The target is a Streptomyces protein of peptidase inhibitor family I36, or possibly one domain of it.

Target sequence: MTRRGKQGAKSWPRHRRNPRFTATKATPGLQLSCRYGYLCMDVRGTVFNYYTCGLWTVSNWWGTGPWINNQTKGTVARFYRQSGNELWRSTAYSSGTADWAPVYSLRPC

Starting nanobody, numbered sequentially along the chain: DVQLVESGGGLVQPGGSLRLSCAASESIAGTIFMAWYRQGPGEQRELVAVIAQSGPIAYADSVKGRFTISRDNAKNMVYLLMSNLRPEDTAVYYCNRGDEDPWGQGTQVTVSS

Here is the predicted structure of the unmutated complex.
Amino acid sequence: MTRRGKQGAKSWPRHRRNPRFTATKATPGLQLSCRYGYLCMDVRGTVFNYYTCGLWTVSNWWGTGPWINNQTKGTVARFYRQSGNELWRSTAYSSGTADWAPVYSLRPC
Amino acid sequence: DVQLVESGGGLVQPGGSLRLSCAASESIAGTIFMAWYRQGPGEQRELVAVIAQSGPIAYADSVKGRFTISRDNAKNMVYLLMSNLRPEDTAVYYCNRGDEDPWGQGTQVTVSS
């Protein structure tokens, strides 16, 4: 768990043990860390961590950064250009680097 | 800690627009990301949009092309501009620092013909 909610006076149901989405700050000079079950992307120093399926539209994504597909083995993450055409995909477990500029949407699992 | 006050909701016809505001009682300039969530009747709260401090933005598929998140750090404000609203967008909308306490009261958005 890289991020966790806290209970408050007007809170809704308690946060999940595995938050569906978190964002964390990348640590310069260190390898990207990605929790089991997550798809993680480092976009200009912000790490987006997904523990959910479905399509996500992204904006202002550019720069080259690492990613890790640490979802359950065999799970496919897909990355799409603005047209909706698939740019590339990743099958867990795998990792690499990507240029984020052509990516306009992505689908964990 | 931080108090979050959502506003700008209301009753609107399908196809209409609303601009939601989130006022924070403390600086949000150092917050890694801010997000909008919504919860419809009898539903679980769902993430709608995220804006990172460094600029990258992400939207749930259900609102793509219709909603725009932004932040004004100088005013400690986060906004959600909603356009082409649909009945399915009816919910209480909340801003938050990452699905954690504290939560505000939310602002009701009702889309009805």

All structures here are computed, so every effect on binding is a prediction and not a measurement.

What happens when the binder's CDR2 changes from Gly55 to Ala and Tyr59 to Arg? Predicted affinity falls sharply. In the starting design, the backbones of these residues hydrogen-bond to target Asn60 and Thr57, respectively. The variant has no reliable pose, so neither replacement can be singled out.

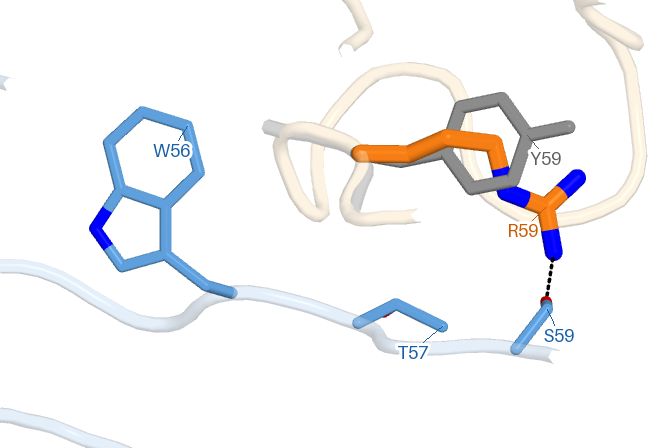
Binder Tyr59 to Arg near target Trp56, Thr57 and Ser59, with the old side chain gray, the new one orange and the target blue. The close-ups each come from a single predicted structure, whose polar contacts are dashed; the text follows the consensus of the predictions, so the two can differ.

How does the binder fare with Ile32 to Trp, Phe33 to Tyr, Gly55 to Leu and Ile57 to Trp? It is predicted to bind far more weakly. The original CDR1 pair, Ile32 and Phe33, rests against target Ala23, Thr24 and Lys25, while binder Ile57 pairs its backbone with target Ser59. All four replacements add bulk and may crowd the interface, though no dependable pose emerges to show this.

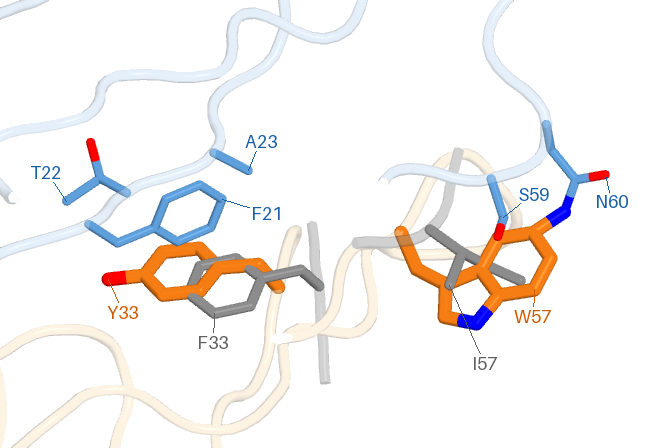
Binder Ile57 to Trp and Phe33 to Tyr, with target Phe21, Thr22, Ala23, Ser59 and Asn60.

What follows from Ser54 to Asn and Pro56 to Trp in CDR2? The predicted effect is strongly negative. Binder Ser54 hydrogen-bonds to target Arg44 and Thr46, and binder Pro56 nestles against target Val43, Arg44 and Phe48. Tryptophan may be too large for that site, but the variant cannot be placed with confidence.

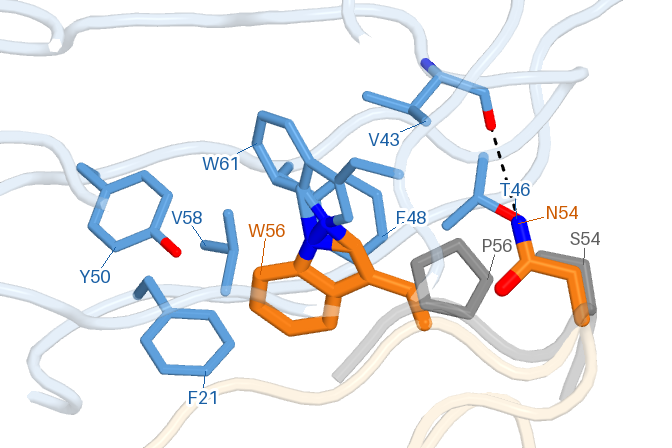
Binder Pro56 to Trp and Ser54 to Asn, with target residues including Val43, Thr46 and Phe48.

Suppose the binder takes Pro56 to Gly, Ile57 to Thr, Tyr59 to Phe and Asp99 to Pro: what then? Predicted affinity falls steeply, and the pose is unresolved. Binder Asp99, in CDR3, has no lasting target contact to lose. The other three lie in the CDR2 segment that runs along a target strand, where removing proline's ring plausibly costs both rigidity and nonpolar contact.

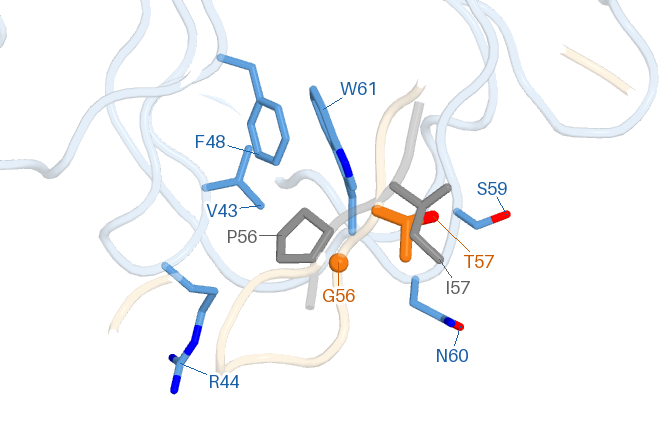
Binder Pro56 to Gly and Ile57 to Thr, with target Val43, Arg44, Phe48 and Ser59 to Trp61.

What does Asp101 to Tyr do in the binder's CDR3? Predicted affinity rises, making this the best design so far. The aspartate lies against target Gln7, whereas the tyrosine makes no persistent contact. The pose shifts and binder Ile32 reaches target Thr46, so the benefit may be indirect. Tyr101 is carried forward.

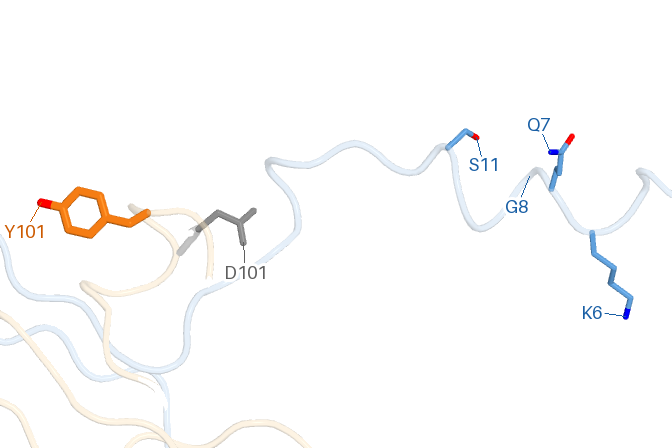
Binder Asp101 to Tyr beside target Lys6, Gln7, Gly8 and Ser11.

On this background, what comes of Ile32 to Gly, Phe33 to Trp, Ala52 to Val and Ile57 to Val? The variant is predicted to bind much more weakly. Binder Trp33 keeps phenylalanine's contacts with target Phe21 to Ala23 and adds a hydrogen bond to the Ala23 backbone. Binder Val52 reaches target Phe48, and binder Val57 preserves the backbone bonds. However, Gly32 gives up the binder's hold on target Thr24, Lys25 and Thr46, the pose shifts, and binder Ser54 loses its bond to Thr46. These losses appear to outweigh the gains.

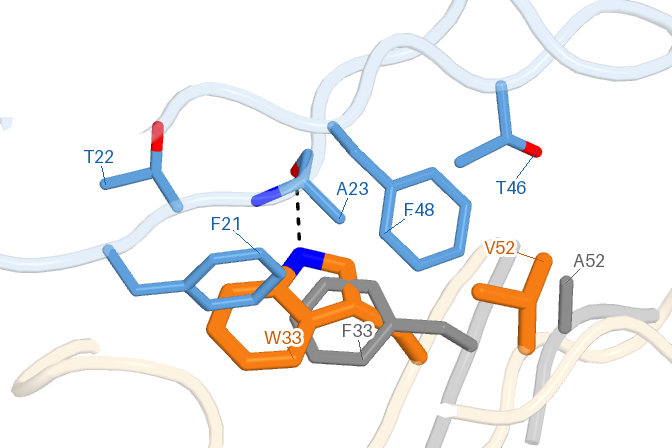
Binder Phe33 to Trp and Ala52 to Val, with target Phe21 to Ala23, Thr46 and Phe48.

Where do Pro56 to Ala and Ile57 to Asp leave the binder? Predicted affinity falls. Binder Ala56 still touches target Phe48 but no longer reaches Val43 or Arg44, and binder Asp57 keeps isoleucine's contacts. Binder Ala52 gains target Phe48, while binder Ser54 loses its bond to target Thr46. Reduced nonpolar contact or the new charge could be responsible.

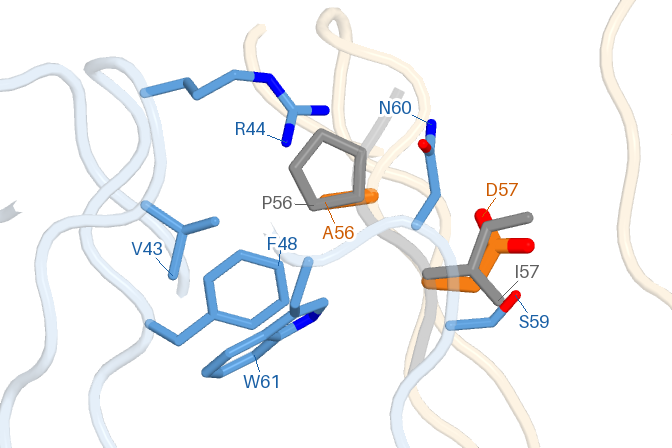
Binder Pro56 to Ala and Ile57 to Asp, with target Val43, Arg44, Phe48 and Ser59 to Trp61.

What is the effect of binder Gly55 to Thr on its own? The predicted effect is large and negative, and no trustworthy pose remains. Glycine bonds to target Asn60 through its backbone, which threonine could do in principle. The loop may therefore need a backbone shape, or a close approach, that a side chain obstructs.

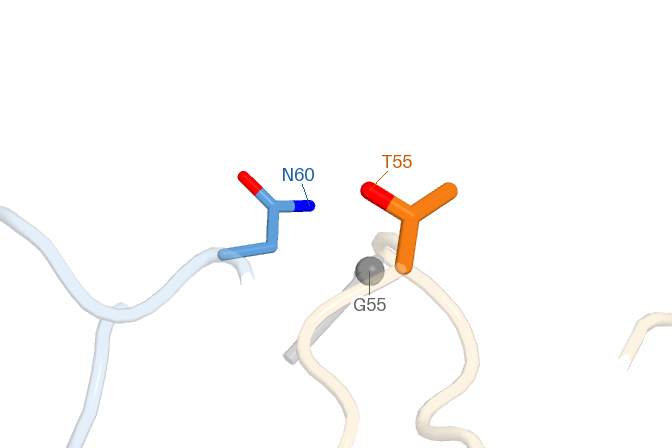
Binder Gly55 to Thr near target Asn60, with the variant laid onto the earlier design's pose.

How does binder Ile32 to Ser compare with the best design so far? It is predicted to bind far more weakly. Isoleucine spans target Thr24, Lys25 and Thr46, but serine reaches only Lys25, and neighboring binder Phe33 loses target Phe21. This single replacement suggests that position 32 needs enough nonpolar surface to help seat CDR1.

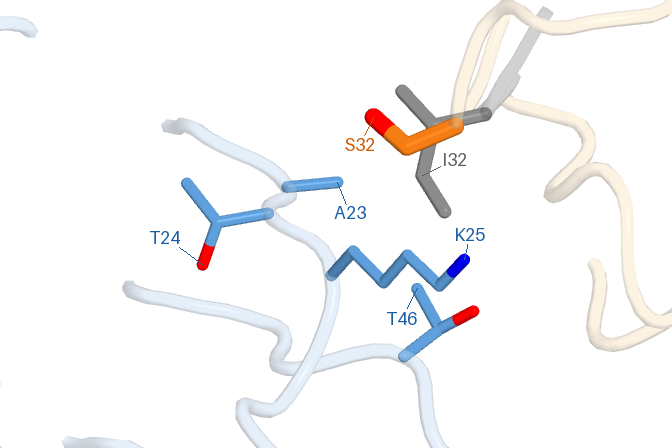
Binder Ile32 to Ser, with target Ala23, Thr24, Lys25 and Thr46.

What results from Phe33 to Asp together with Ile57 to Glu in the binder? Predicted affinity falls a long way, with the binder's placement left uncertain. Acidic groups replace a ring lying along target Phe21 to Ala23 and a hydrocarbon chain touching target Ser59. Charges are costly to bury without a partner, which may explain the result.

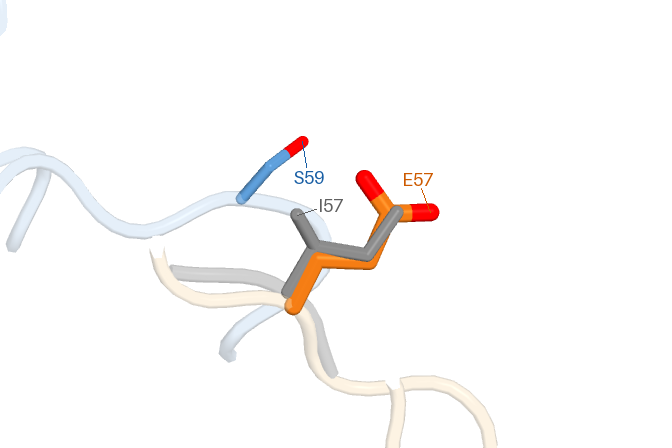
Binder Ile57 to Glu beside target Ser59.

What about binder Ile57 to Leu alone? The predicted effect is negative. Leucine retains the contact with target Ser59 and the backbone bonds to target Ser59 and Trp61. Elsewhere, binder Ile32 trades target Thr46 for Ala23. The local contacts do not explain the decline, though the different branching may subtly alter the fit.

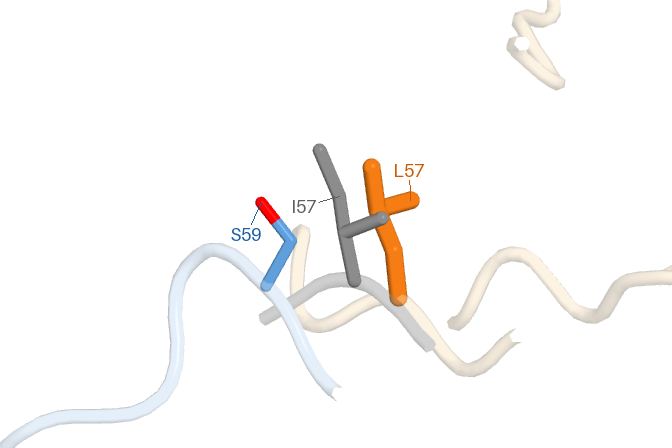
Binder Ile57 to Leu next to target Ser59.

How do Ile32 to Val, Phe33 to Leu, Gly55 to Arg and Tyr59 to Phe act together? Predicted affinity falls sharply, and the binder is modeled in a different pose. Its Val32 grazes target Arg81, its Leu33 meets target Leu87, its Arg55 forms a salt bridge with target Asp99, and its Phe59 pairs backbones with target Thr97. These contacts replace the ones the four positions made before, so the salt bridge is no addition to the original interface.

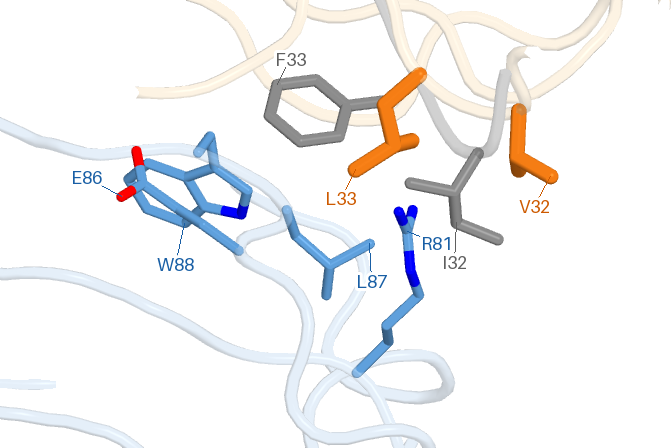
Binder Phe33 to Leu and Ile32 to Val near target Arg81 and Glu86 to Trp88, with the old binder laid onto the new pose.

What happens with Gly55 to Gln and Pro56 to Phe in CDR2? The binder is predicted to bind much more weakly and has no convincing pose. The original pair bonds to target Asn60 and fits against target Val43, Arg44 and Phe48. Two larger side chains probably disrupt that compact arrangement, in keeping with the earlier replacements at these positions.

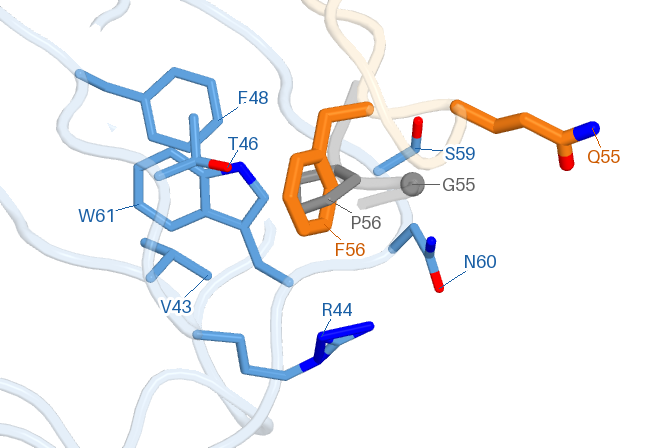
Binder Pro56 to Phe and Gly55 to Gln, with target residues including Val43, Arg44, Phe48 and Asn60.

What does the binder make of Ile32 to Asn combined with Ile57 to Leu? The predicted effect is strongly negative. Binder Leu57 again preserves its position's contacts. Binder Asn32 hydrogen-bonds to the backbone of target Ala23 but loses the packing against Thr24, Lys25 and Thr46. Since Leu57 alone costs less, the new bond seems a poor exchange for that packing.

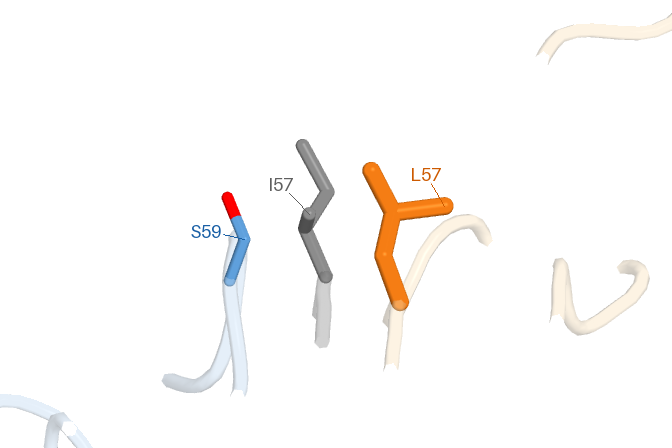
Binder Ile57 to Leu, shown with target Ser59.

What is the result of Ile57 to Met and Ala58 to Val in CDR2? This variant is predicted to bind more tightly and becomes the best design so far, so both replacements are kept. Binder Met57 maintains the contacts with target Ser59 and Trp61. Where binder Ala58 only skims the surface, valine sits against target Phe48, Trp56 and Trp61. Binder Ile32 also gains target Ala23. Better filling of the aromatic patch is a plausible cause, although neither replacement is tested alone.

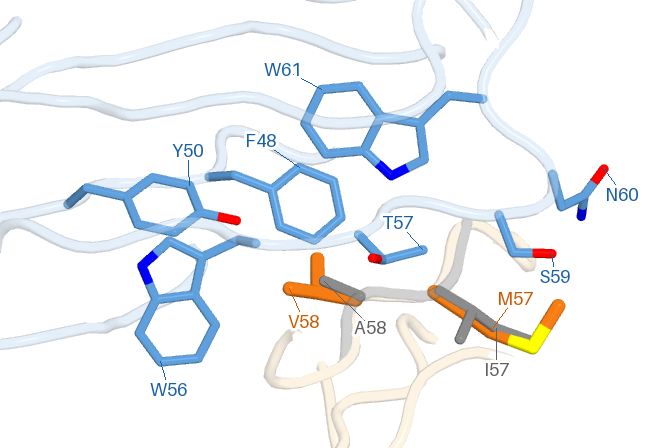
Binder Ile57 to Met and Ala58 to Val, with target residues including Phe48, Trp56, Ser59 and Trp61.

From there, what comes of Ile32 to Val, Phe33 to Trp, Val58 to Ser and Tyr101 to Asp? Predicted affinity rises, and all four are carried into the new best design so far. Binder Val32 holds target Thr24 and Lys25 while releasing Ala23 and Thr46. Binder Trp33 covers target Phe21 to Ala23 and adds a hydrogen bond to the Ala23 backbone, as its ring NH allows.

Binder Ser58 gives up the two target tryptophans, keeps Phe48 and hydrogen-bonds to target Tyr50. The restored binder Asp101 now forms a salt bridge with target Arg14, where tyrosine had no steady partner. Binder Ala52 gains target Phe48, and binder Ala60 loses target Trp56. The new polar bonds may together outweigh the lost packing, but no one replacement can take the credit.

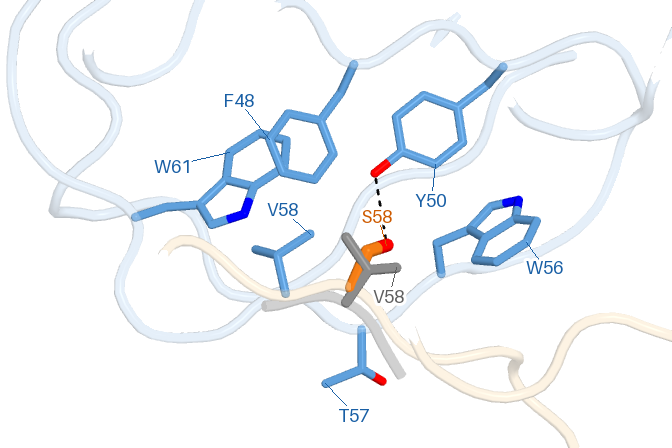
Binder Val58 to Ser among target Phe48, Tyr50, Trp56, Thr57, Val58 and Trp61.

How does that design respond to Ser58 to Gly and Tyr59 to Asp? Predicted affinity falls steeply, without a credible pose. Glycine removes the side chain that meets target Phe48 and Tyr50. Both new residues also favor strands less than the old ones, which could loosen the backbone pairing between binder position 59 and target Thr57.

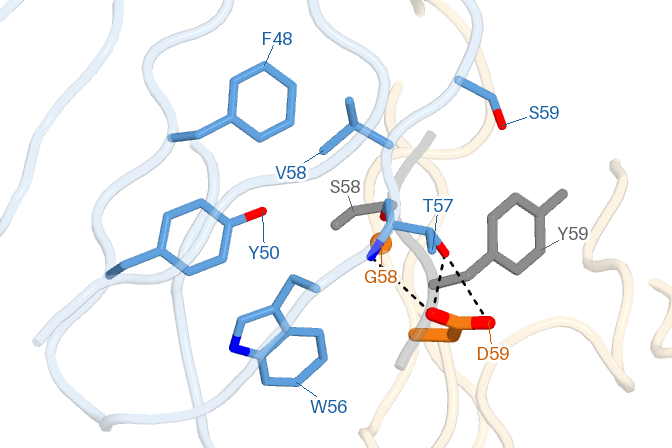
Binder Ser58 to Gly and Tyr59 to Asp, with target Phe48, Tyr50 and Trp56 to Ser59.

What if the binder receives Trp33 to Arg, Val50 to Pro, Pro56 to Gly and Ser58 to Arg? It is predicted to bind far more weakly. Binder Trp33 and Val50 both lean on target Phe21, and binder Pro56 and Ser58 on target Phe48. Long charged chains and altered backbone flexibility could disturb both sites, but the pose is too uncertain to tell.

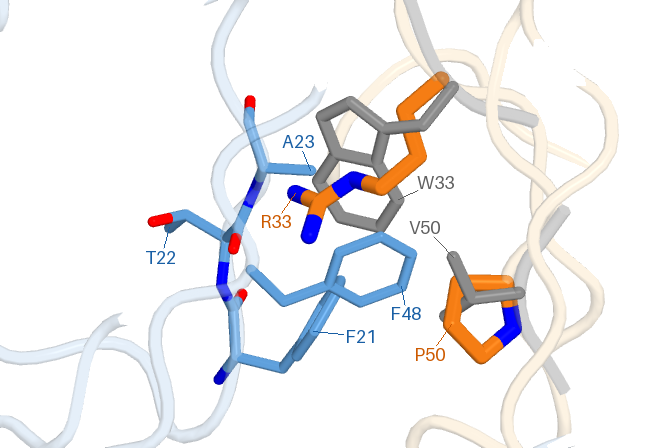
Binder Trp33 to Arg and Val50 to Pro near target Phe21 to Ala23 and Phe48, with the variant laid onto the earlier design's pose.

What do Val32 to Thr and Val50 to Asp do to the binder? The predicted effect is strongly negative, and no firm pose is found. One valine touches target Thr24 and Lys25, and the other target Phe21. Both sites become more polar, and a carboxylate against a phenyl ring is a likely mismatch, though the effects cannot be separated.

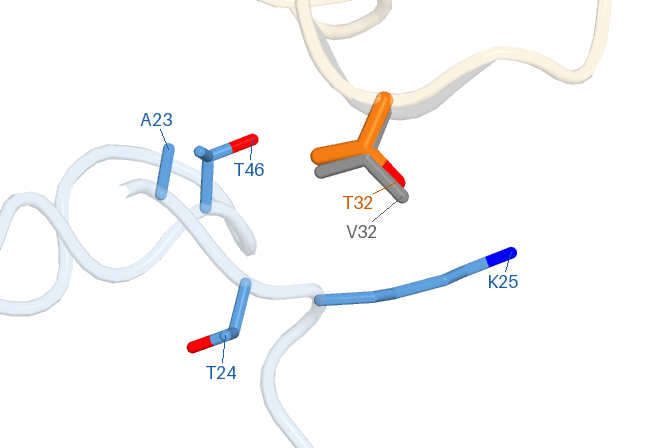
Binder Val32 to Thr near target Ala23 to Lys25 and Thr46, with the variant laid onto the earlier design's pose.

The best design overall carries Val32, Trp33, Met57 and Ser58, with position 101 back at its original aspartate. It is predicted to bind far more tightly than the starting nanobody, and its interface is modeled with confidence.

Final sequence: DVQLVESGGGLVQPGGSLRLSCAASESIAGTVWMAWYRQGPGEQRELVAVIAQSGPMSYADSVKGRFTISRDNAKNMVYLLMSNLRPEDTAVYYCNRGDEDPWGQGTQVTVSS

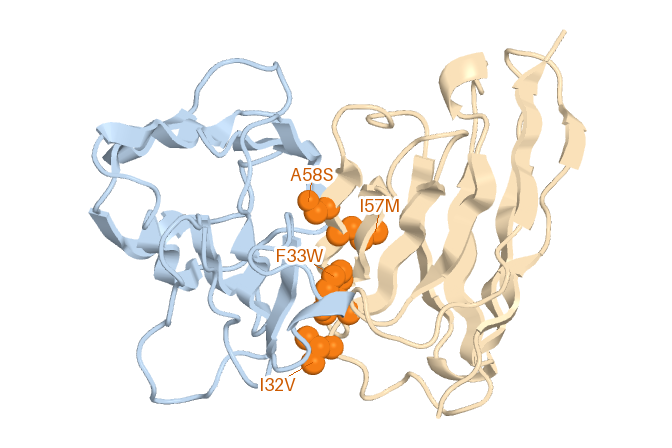
The whole final complex, with the target pale blue, the binder pale orange and side chains that differ from the start as orange spheres.

For this target, the predictions favor a binder whose CDR2 and adjoining framework pair backbones with the target's Leu55 to Ser59 strand, through binder positions 57, 59 and 61. Just before that stretch, they favor Gly55 beside target Asn60 and Pro56 against target Val43, Arg44 and Phe48. Every variant altering either scores worse in predicted affinity, although only Gly55 is changed alone. Methionine suits binder position 57 in the combinations tried, while leucine is disfavored. Position 58 accepts valine against the target's aromatic rings or serine bonded to target Tyr50.

Along target Phe21 to Lys25, the predictions favor a branched nonpolar residue at binder position 32 and an aromatic one at 33, with Leu47 and Val50 covering target Phe21. Binder Asp101 can pair with target Arg14, but its value appears to depend on the rest of the design. The predictions argue against a side chain at binder position 55, bulky rings at 56, tiny or polar residues at 32, and charges at 33 or 50.